# Substitutions at a nanobody interface with Roseivivax acetolactate synthase

The starting design was a 117-residue nanobody, modelled against acetolactate synthase from Roseivivax, or possibly one domain of it.

Target: MARLAAGLALLLPGAAAALEEPIPLPSGLVADFQELRIETREGQGALARFRFVAQNLGETAPDLDVLSADMDFLCDQVALPSIPVEYPDPGQIVISIGAAPTEFGVSRPDILQVFESYRIEEDRCMWEAF

Starting binder: QVQLQESGGGLVQPGGSLRLSCAASGFVSSIILLRWYRQAPGEEREFVAFIYKKGDYPNYADSVKGRFTISRDNGKNTLYLQMNSLKPEDTAVYFCVAYQIFRGESWGQGTQVTVSS

Predicted starting complex, target first:
């Protein structure tokens, strides 16, 4: 306790990494952005995979309709405005929310994860089956 | 980077009103979330309100619900905080904060609000 107060007098506001950068979701979950992965595909637009972690996902256990609404929200409100200028028209956006951070491509069946795929139409995310 | 400049602070009597503005400039295109924080002397920064840049999803700290209204004008890249029914407890420096998932938080320098009888 006291050690944090003594050492933190020099921390910058930007170094407020101790302050979370949370993304509040319609369900009441709070998502943290983990990473964006871009997969270029021959003859198609890029796939942009926005990976999020929501603390308490396992505790709340919202039903699939609620989680789908959260992912729709993330696509429209977070992913679309954040598409890198280098990949301005991805053919597909994938939104994922995990209960904990996971390494991409590594199977972790013990960690709850949901995801949805979207196509961009008229500056909106339109859900699309995989 | 995003640069944020707050204005509209000042001295006001209890029960009065103020409207804060926060002008955003620089790399504003990927801002997704805008927030107001405040900090009284000797205290930690306290969340006041947030709004998403796209869509209409405002949210407030319990201490200001019903008295404060957050809004934005994306055409002017400006965030607002309308503060009504001000109390001495609202005295603080108010900070505008913009969030971009790849760049993190950008903070303004703050504007002083003083509510005193």
């Amino acid at each position: 306790m006291a050690r944090l107060a003594a050492g933190l007098a020099l921390l910058l506001p930007g170094a407020a990494a101790a302050l979370e950068e949370p993304i509040p979701l319609p369900s009441g979950l709070v998502a943290d952005f983990q990473e964006l992965r871009i997969e270029t595909r021959e003859g198609q637009g890029a796939l942009a995979r926005f990976r999020f972690v929501a603390q308490n996902l396992g505790e709340t256990a919202p039903d699939l309709d609620v989680l789908s609404a959260d992912m729709d929200f993330l696509c429209d409100q977070v992913a679309l405005p954040s598409i890198p200028v280098e990949y301005p028209d991805p053919g597909q956006i994938v939104i994922s929310i995990g209960a904990a951070p996971t390494e991409f491509g590594v199977s972790r069946p013990d960690i709850l994860q949901v995801f949805e795929s979207y196509r961009i139409e008229e500056d909106r995310c339109m859900w699309e089956a995989f | 980077q995003v640069q944020l400049q707050e204005s509209g602070g000042g001295l006001v009597q209890p029960g009065g009103s103020l409207r804060l503005s926060c002008a955003a400039s620089g790399f504003v295109s990927s801002i997704i979330l805008l927030r107001w924080y405040r900090q009284a002397p000797g205290e930690e920064r306290e969340f006041v309100a947030f709004i998403y840049k796209k869509g209409d999803y405002p949210n407030y700290a319990d201490s200001v619900k019903g008295r404060f209204t957050i809004s934005r004008d994306n055409g002017k890249n400006t965030l607002y905080l309308q503060m009504n029914s001000l109390k001495p407890e609202d005295t603080a420096v108010y900070f505008c904060v913009a969030y971009q998932i790849f760049r993190g938080e950008s903070w303004g320098q703050g504007t002083q609000v003083t509510v005193s009888s």

All structures and binding changes here were computed, and none was confirmed by measurement. Numbering is sequential along each chain and follows no antibody scheme.

All three binder loops met the target. In CDR1, I32 rested on the target's helical V78 and P81, and R35 hydrogen-bonded to the backbone of P22. In CDR2, Y52 and Y57 lay against target F73, while K54 formed a salt bridge with D123. In CDR3, I101 and F102 covered a hydrophobic patch around target F33, and E105 sat beside E21. Each round modified the best design so far, called the reference.

## Round 1: Y57F and E105S

Once Y57F and E105S were introduced, the nanobody was predicted to bind more tightly. Without its hydroxyl, the CDR2 ring at 57 kept target F73 and added L25 and P26. S105 removed a negative charge from beside target E21 and hydrogen-bonded to that residue through its own backbone. Binder K54 lost its contacts with Q77 and its hydrogen bond to D123, while G55 took over the bond to Q77. Broader packing and reduced repulsion could both have helped, and the pair became the reference.

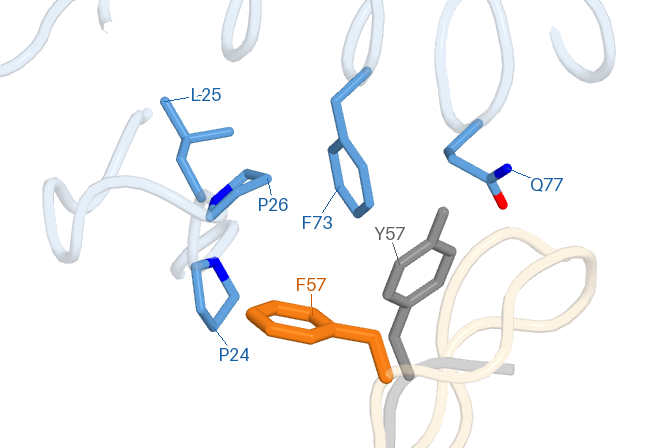
Y57F near target P24, L25, P26 and F73, with the old side chain gray, the new one orange and target residues blue. Here and below, any dashes link polar atoms that lie close in one sampled model; only those that persist from model to model count as bonds in the text.

## Round 2: S30R and I101L

With S30R and I101L, the modelled hold on the target was essentially unchanged. S30 in CDR1 had only grazed the target, whereas arginine reached the backbone of P81 and I83. L101 met the same target residues as isoleucine: F33, F50, V78 and S82. The added hydrogen bonding brought no evident benefit, and neither substitution was kept.

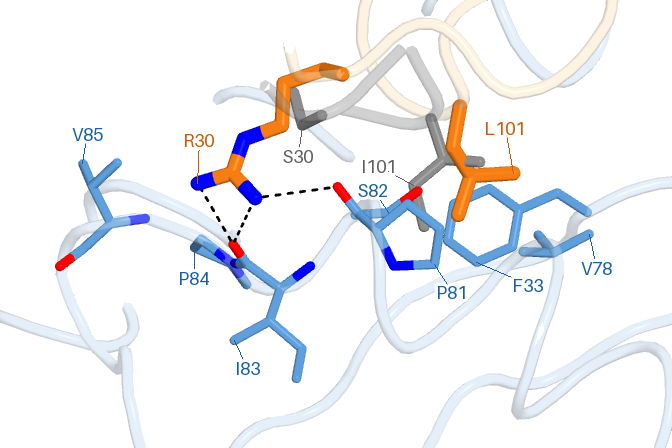
S30R and I101L beside target F33, V78 and P81 through V85.

## Round 3: R35L and F102V

R35L with F102V probably bound far more loosely than the reference. No reliable pose emerged, so only the former contacts offered clues. Leucine could not reproduce the side-chain hydrogen bond from R35 to target P22, and valine had much less reach than the ring that had covered target F33, L36 and S82. Either could have been responsible, and both were discarded.

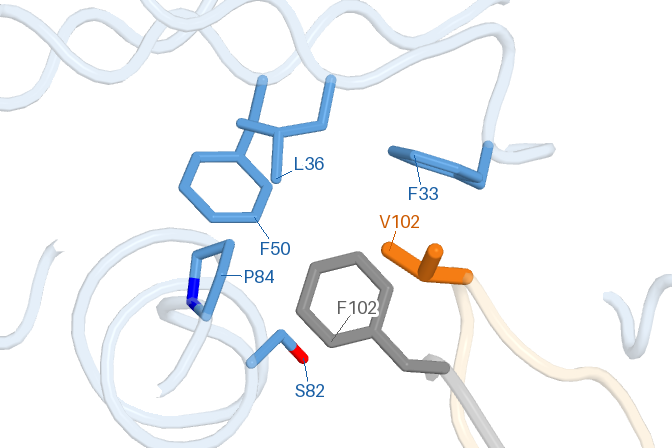
F102V with target F33, L36, F50, S82 and P84.

## Round 4: G55K and F102H

Combining G55K and F102H produced a large predicted regression, again without a trustworthy pose. Lysine added bulk and charge in CDR2, where the glycine backbone had bonded to target Q77. Histidine kept a ring at 102 but made it polar, plausibly a poor match for target F33 and L36. The reference stood.

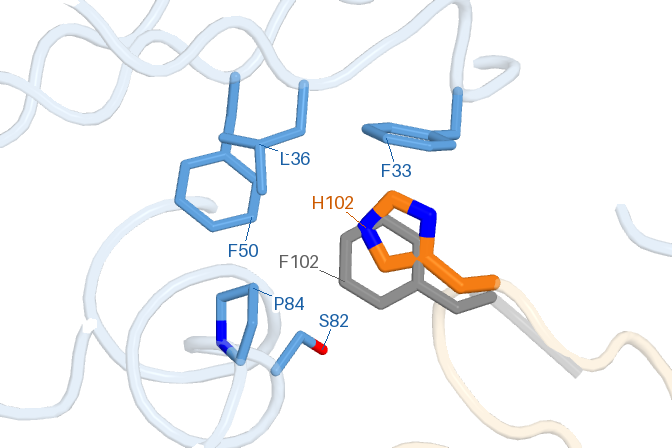
F102H, laid onto the earlier design's pose, near target F33, L36 and S82.

## Round 5: L33F, F102L and S105D

Compared with the reference, the binder carrying L33F, F102L and S105D showed a predicted loss of affinity. Position 33, previously just brushing target P22 and P24, now leaned on E21. L102 retained only target F33, and D105 restored a like charge beside E21. Binder Y52 gained packing on P24, but R35 lost its bond to P22. Renewed repulsion was a reasonable suspect, though not an isolated one, and the set was dropped.

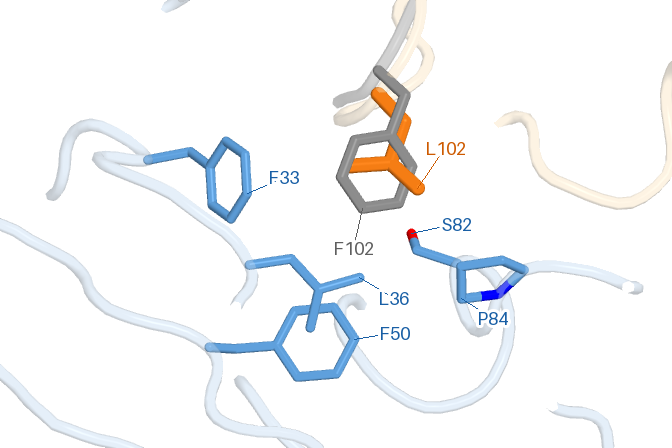
F102L against target F33, L36, F50, S82 and P84.

## Round 6: K54R and F102L

After K54R and F102L went in, the model indicated a tighter binder. K54 had hydrogen-bonded to the backbone of target D76. Arginine kept that bond, added another to the D123 backbone, formed a salt bridge with D123 and lay along Q77 and P81. Its broad guanidinium group seemed well suited to bridging the helix and the acidic loop residue. L102 held target F33 and L36 but gave up S82, so the contacts pointed to arginine as the likelier source of the gain. Both were carried forward.

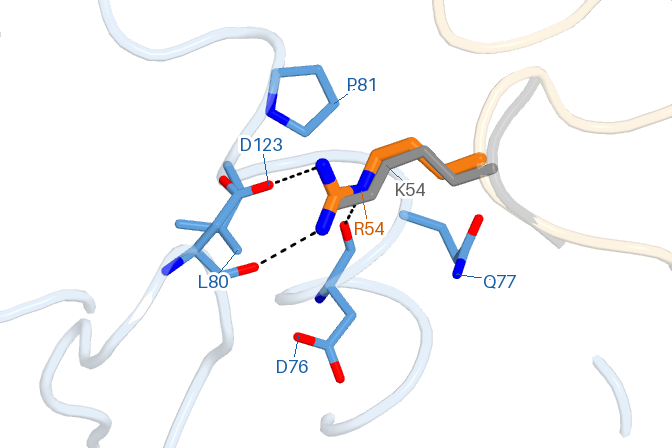
K54R among target D76, Q77, L80, P81 and D123.

## Round 7: S30N, I31P and Y99W

With S30N, I31P and Y99W, the predicted hold loosened greatly, and no dependable pose was found. Binder S30 and I31 had made little contact, but proline could have distorted CDR1 next to I32. Tryptophan may also have been too large where Y99 had rested on target E21 and I23. None was retained.

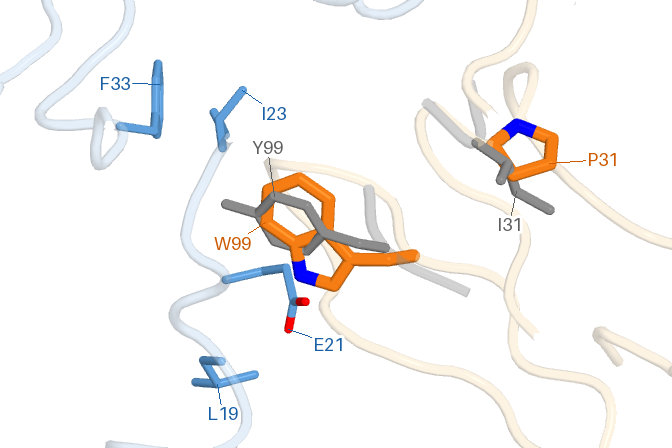
Y99W and I31P, shown with target L19, E21, I23 and F33.

## Round 8: S29T, I101L and L102E

The S29T, I101L and L102E variant was probably looser than the reference. Its contacts hardly differed: T29 still skimmed target P81, L101 filled the same site, and E102 still lay on F33 and L36. The likeliest cost was desolvating a carboxylate against those nonpolar side chains. The reference stayed in place.

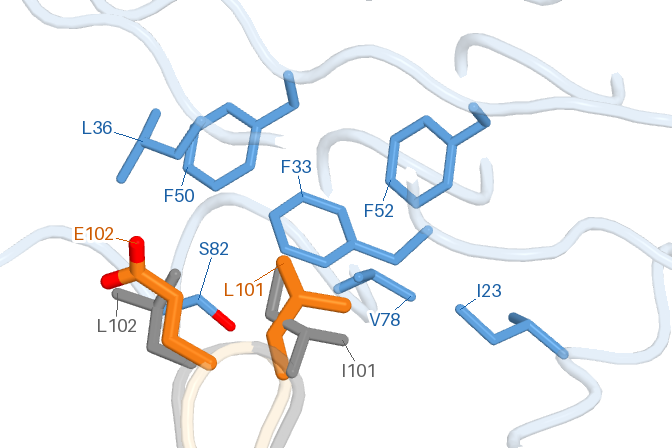
I101L and L102E near target F33, L36, F50 and V78.

## Round 9: G55S and Y99F

G55S and Y99F gave no appreciable change in computed binding. S55 preserved the backbone bond to target Q77, and F99 packed on E21 and I23 as tyrosine had, suggesting that neither the glycine nor the hydroxyl was essential. Binder R35 gained a salt bridge with E21, while F57 lost L25. The pair was not adopted.

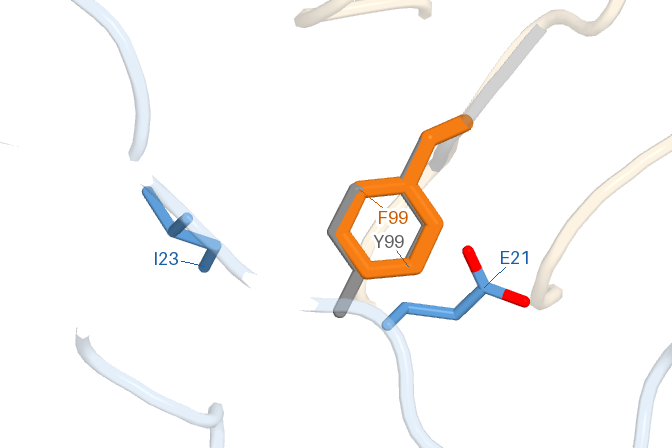
Y99F beside target E21 and I23, with the old binder laid onto the new pose.

## Round 10: I31V and I32M

Relative to the reference, the binder with I31V and I32M lost predicted affinity. Position 31 stayed at the margin of target P81. M32 kept V78 but exchanged P81 for I23, and its flexible chain may have fitted the helix less snugly than isoleucine. Both were set aside.

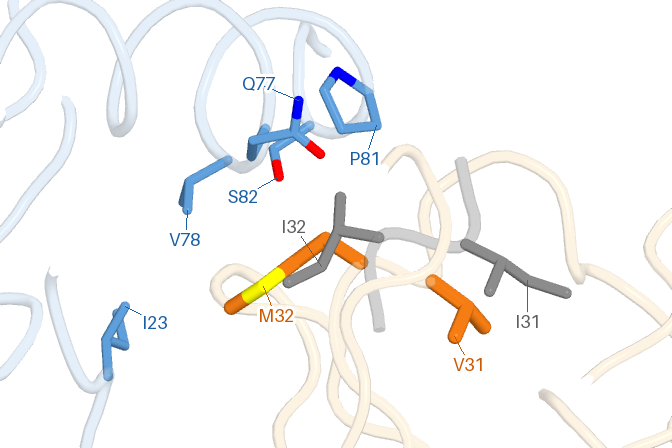
I32M and I31V near target I23, V78 and P81.

## Round 11: I32L, Y52H and L102K

Once I32L, Y52H and L102K were introduced, predicted binding became far weaker, with no credible pose. Leucine changed the branching against target V78 and P81. Histidine replaced a tyrosine that had packed on I23 and F73 and bonded to the P24 backbone. Lysine brought charge to the hydrophobic patch at F33 and L36. These effects could not be separated, and all three were rejected.

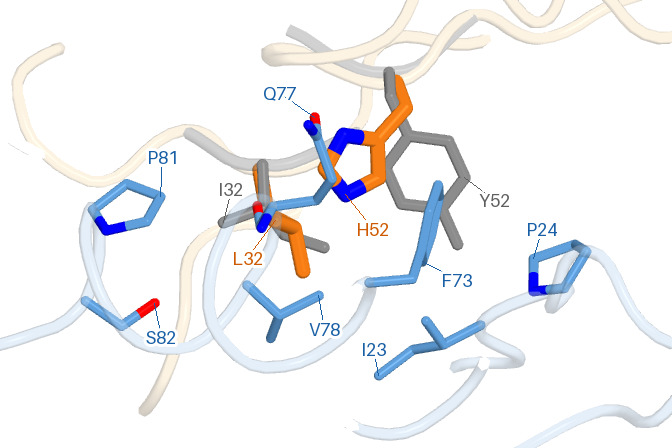
Y52H and I32L, laid onto the earlier design's pose, with target I23, P24, F73, V78 and P81.

## Round 12: I32F, G55Q and I101L

With I32F, G55Q and I101L, the computed hold stayed about the same. Binder F32 left target P81 for L19 and I23 while keeping V78, and Q55 maintained the backbone bond to Q77. L101 added target F52 and a backbone bond to L19, and binder Y99 and G104 engaged L19 and A17, respectively. However, R35 lost P22, and F57 lost L25 and F73. Gains and losses apparently cancelled, and the reference was kept.

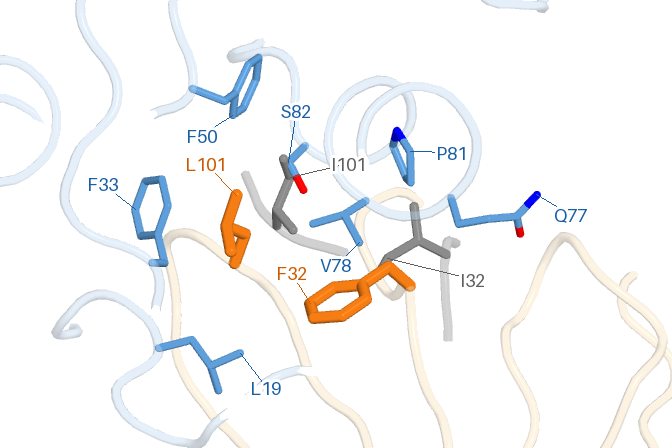
I32F and I101L with target L19, F33, F50, V78 and P81.

## Round 13: S30R, P58S and I101L

S30R, P58S and I101L together were probably tighter than the reference. R30 turned a glancing contact into packing on target S82 and a hydrogen bond to the I83 backbone. L101 kept the same neighbours, position 58 made no stable contact before or after, and binder Y52 shifted from target I23 to P24.

S30R and I101L had been neutral in round 2, so the difference could have come from P58S, perhaps by relaxing CDR2, or from the substitutions adopted since. The contacts did not settle this. All three entered the reference.

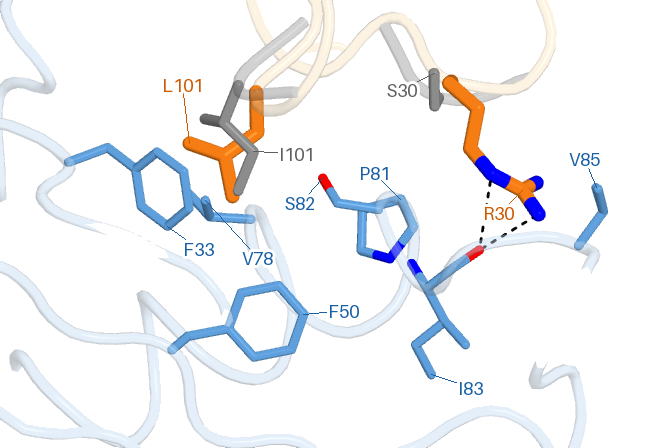
S30R and I101L alongside target F33, F50, V78, S82 and I83.

## Round 14: I32T, L33Y and F57Y

I32T, L33Y and F57Y amounted to a predicted step back. The smaller, polar T32 kept target V78 but lost P81. Y33 gained packing on P22 and P24 and bonded to the P22 backbone, while Y57 bonded to the L25 backbone but left P24. The new hydrogen bonds apparently did not repay the lost nonpolar contact, and the set was not kept.

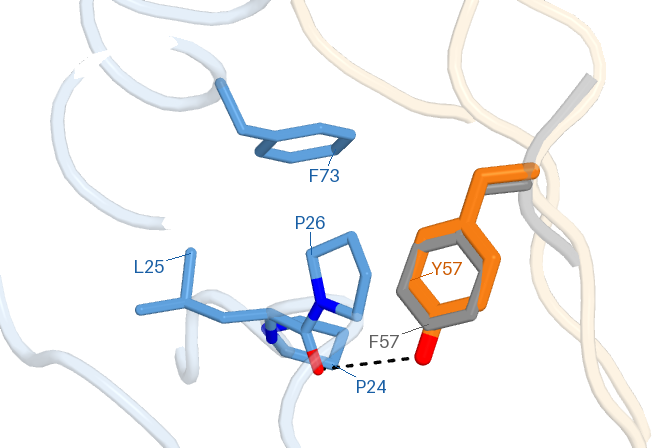
F57Y against target P24, L25, P26 and F73.

## Round 15: I32M and R35K

Against the reference, the binder carrying I32M and R35K showed reduced affinity in the model. M32 retained target V78 and P81 and added I23. K35 kept the P22 bond and formed a salt bridge with E21, to which binder Y37 also hydrogen-bonded. These richer contacts did not explain the decline, although methionine at 32 had also accompanied a loss in round 10. Neither was adopted.

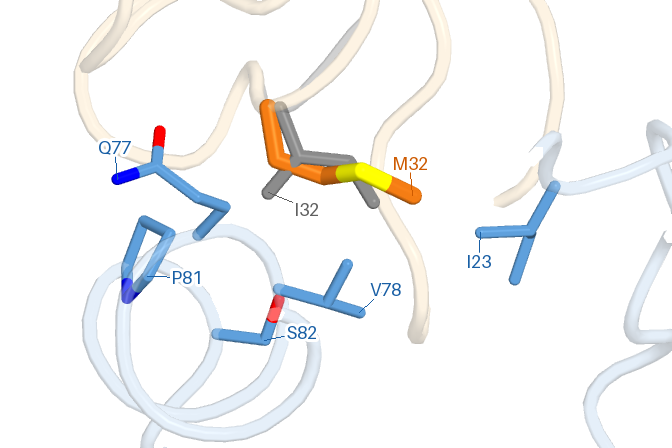
I32M near target I23, Q77, V78, P81 and S82.

## The resulting design

The best design came from round 13 and carried S30R, K54R, Y57F, P58S, I101L, F102L and E105S. It was predicted to bind far better than the start, with a confidently modelled interface.

Final binder: QVQLQESGGGLVQPGGSLRLSCAASGFVSRIILLRWYRQAPGEEREFVAFIYKRGDFSNYADSVKGRFTISRDNGKNTLYLQMNSLKPEDTAVYFCVAYQLLRGSSWGQGTQVTVSS

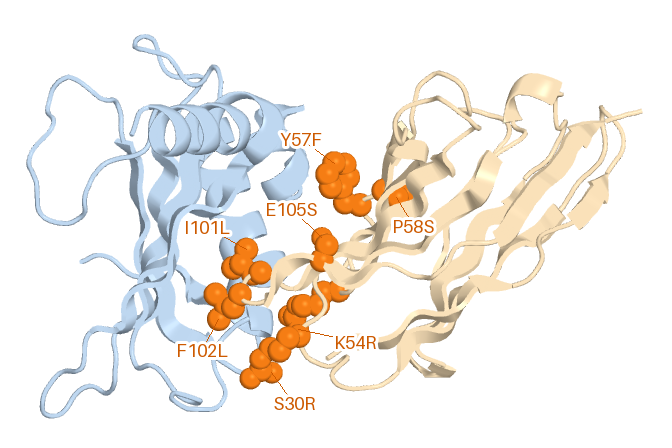
The final complex, with the target pale blue, the binder pale orange and side chains differing from the start as orange spheres.

## What the predictions favored

Because substitutions always came in groups, preferences at single positions remained inferences. The predictions favored hydrophobic cover for the target patch around F33, L36, F50 and V78: leucine or isoleucine at binder 101, and leucine or phenylalanine at 102. Isoleucine at 32 suited target V78 and P81, and no variant replacing it improved on the reference. Aromatic rings at binder 52, 57 and 99 covered the target's E21 to P26 stretch and F73, with phenylalanine favored at 57.

Around this core, the models favored arginine at binder 54 for target D76 and D123, and at 35 for the P22 backbone. Arginine at 30 reached I83, though its benefit was less clear. A neutral serine at 105 suited the acidic E21.

The predictions argued against an acid at binder 105, a small, polar or charged residue at 102, and methionine or threonine at 32. Extra contacts alone were a poor guide, since several variants gained hydrogen bonds or salt bridges with no predicted improvement.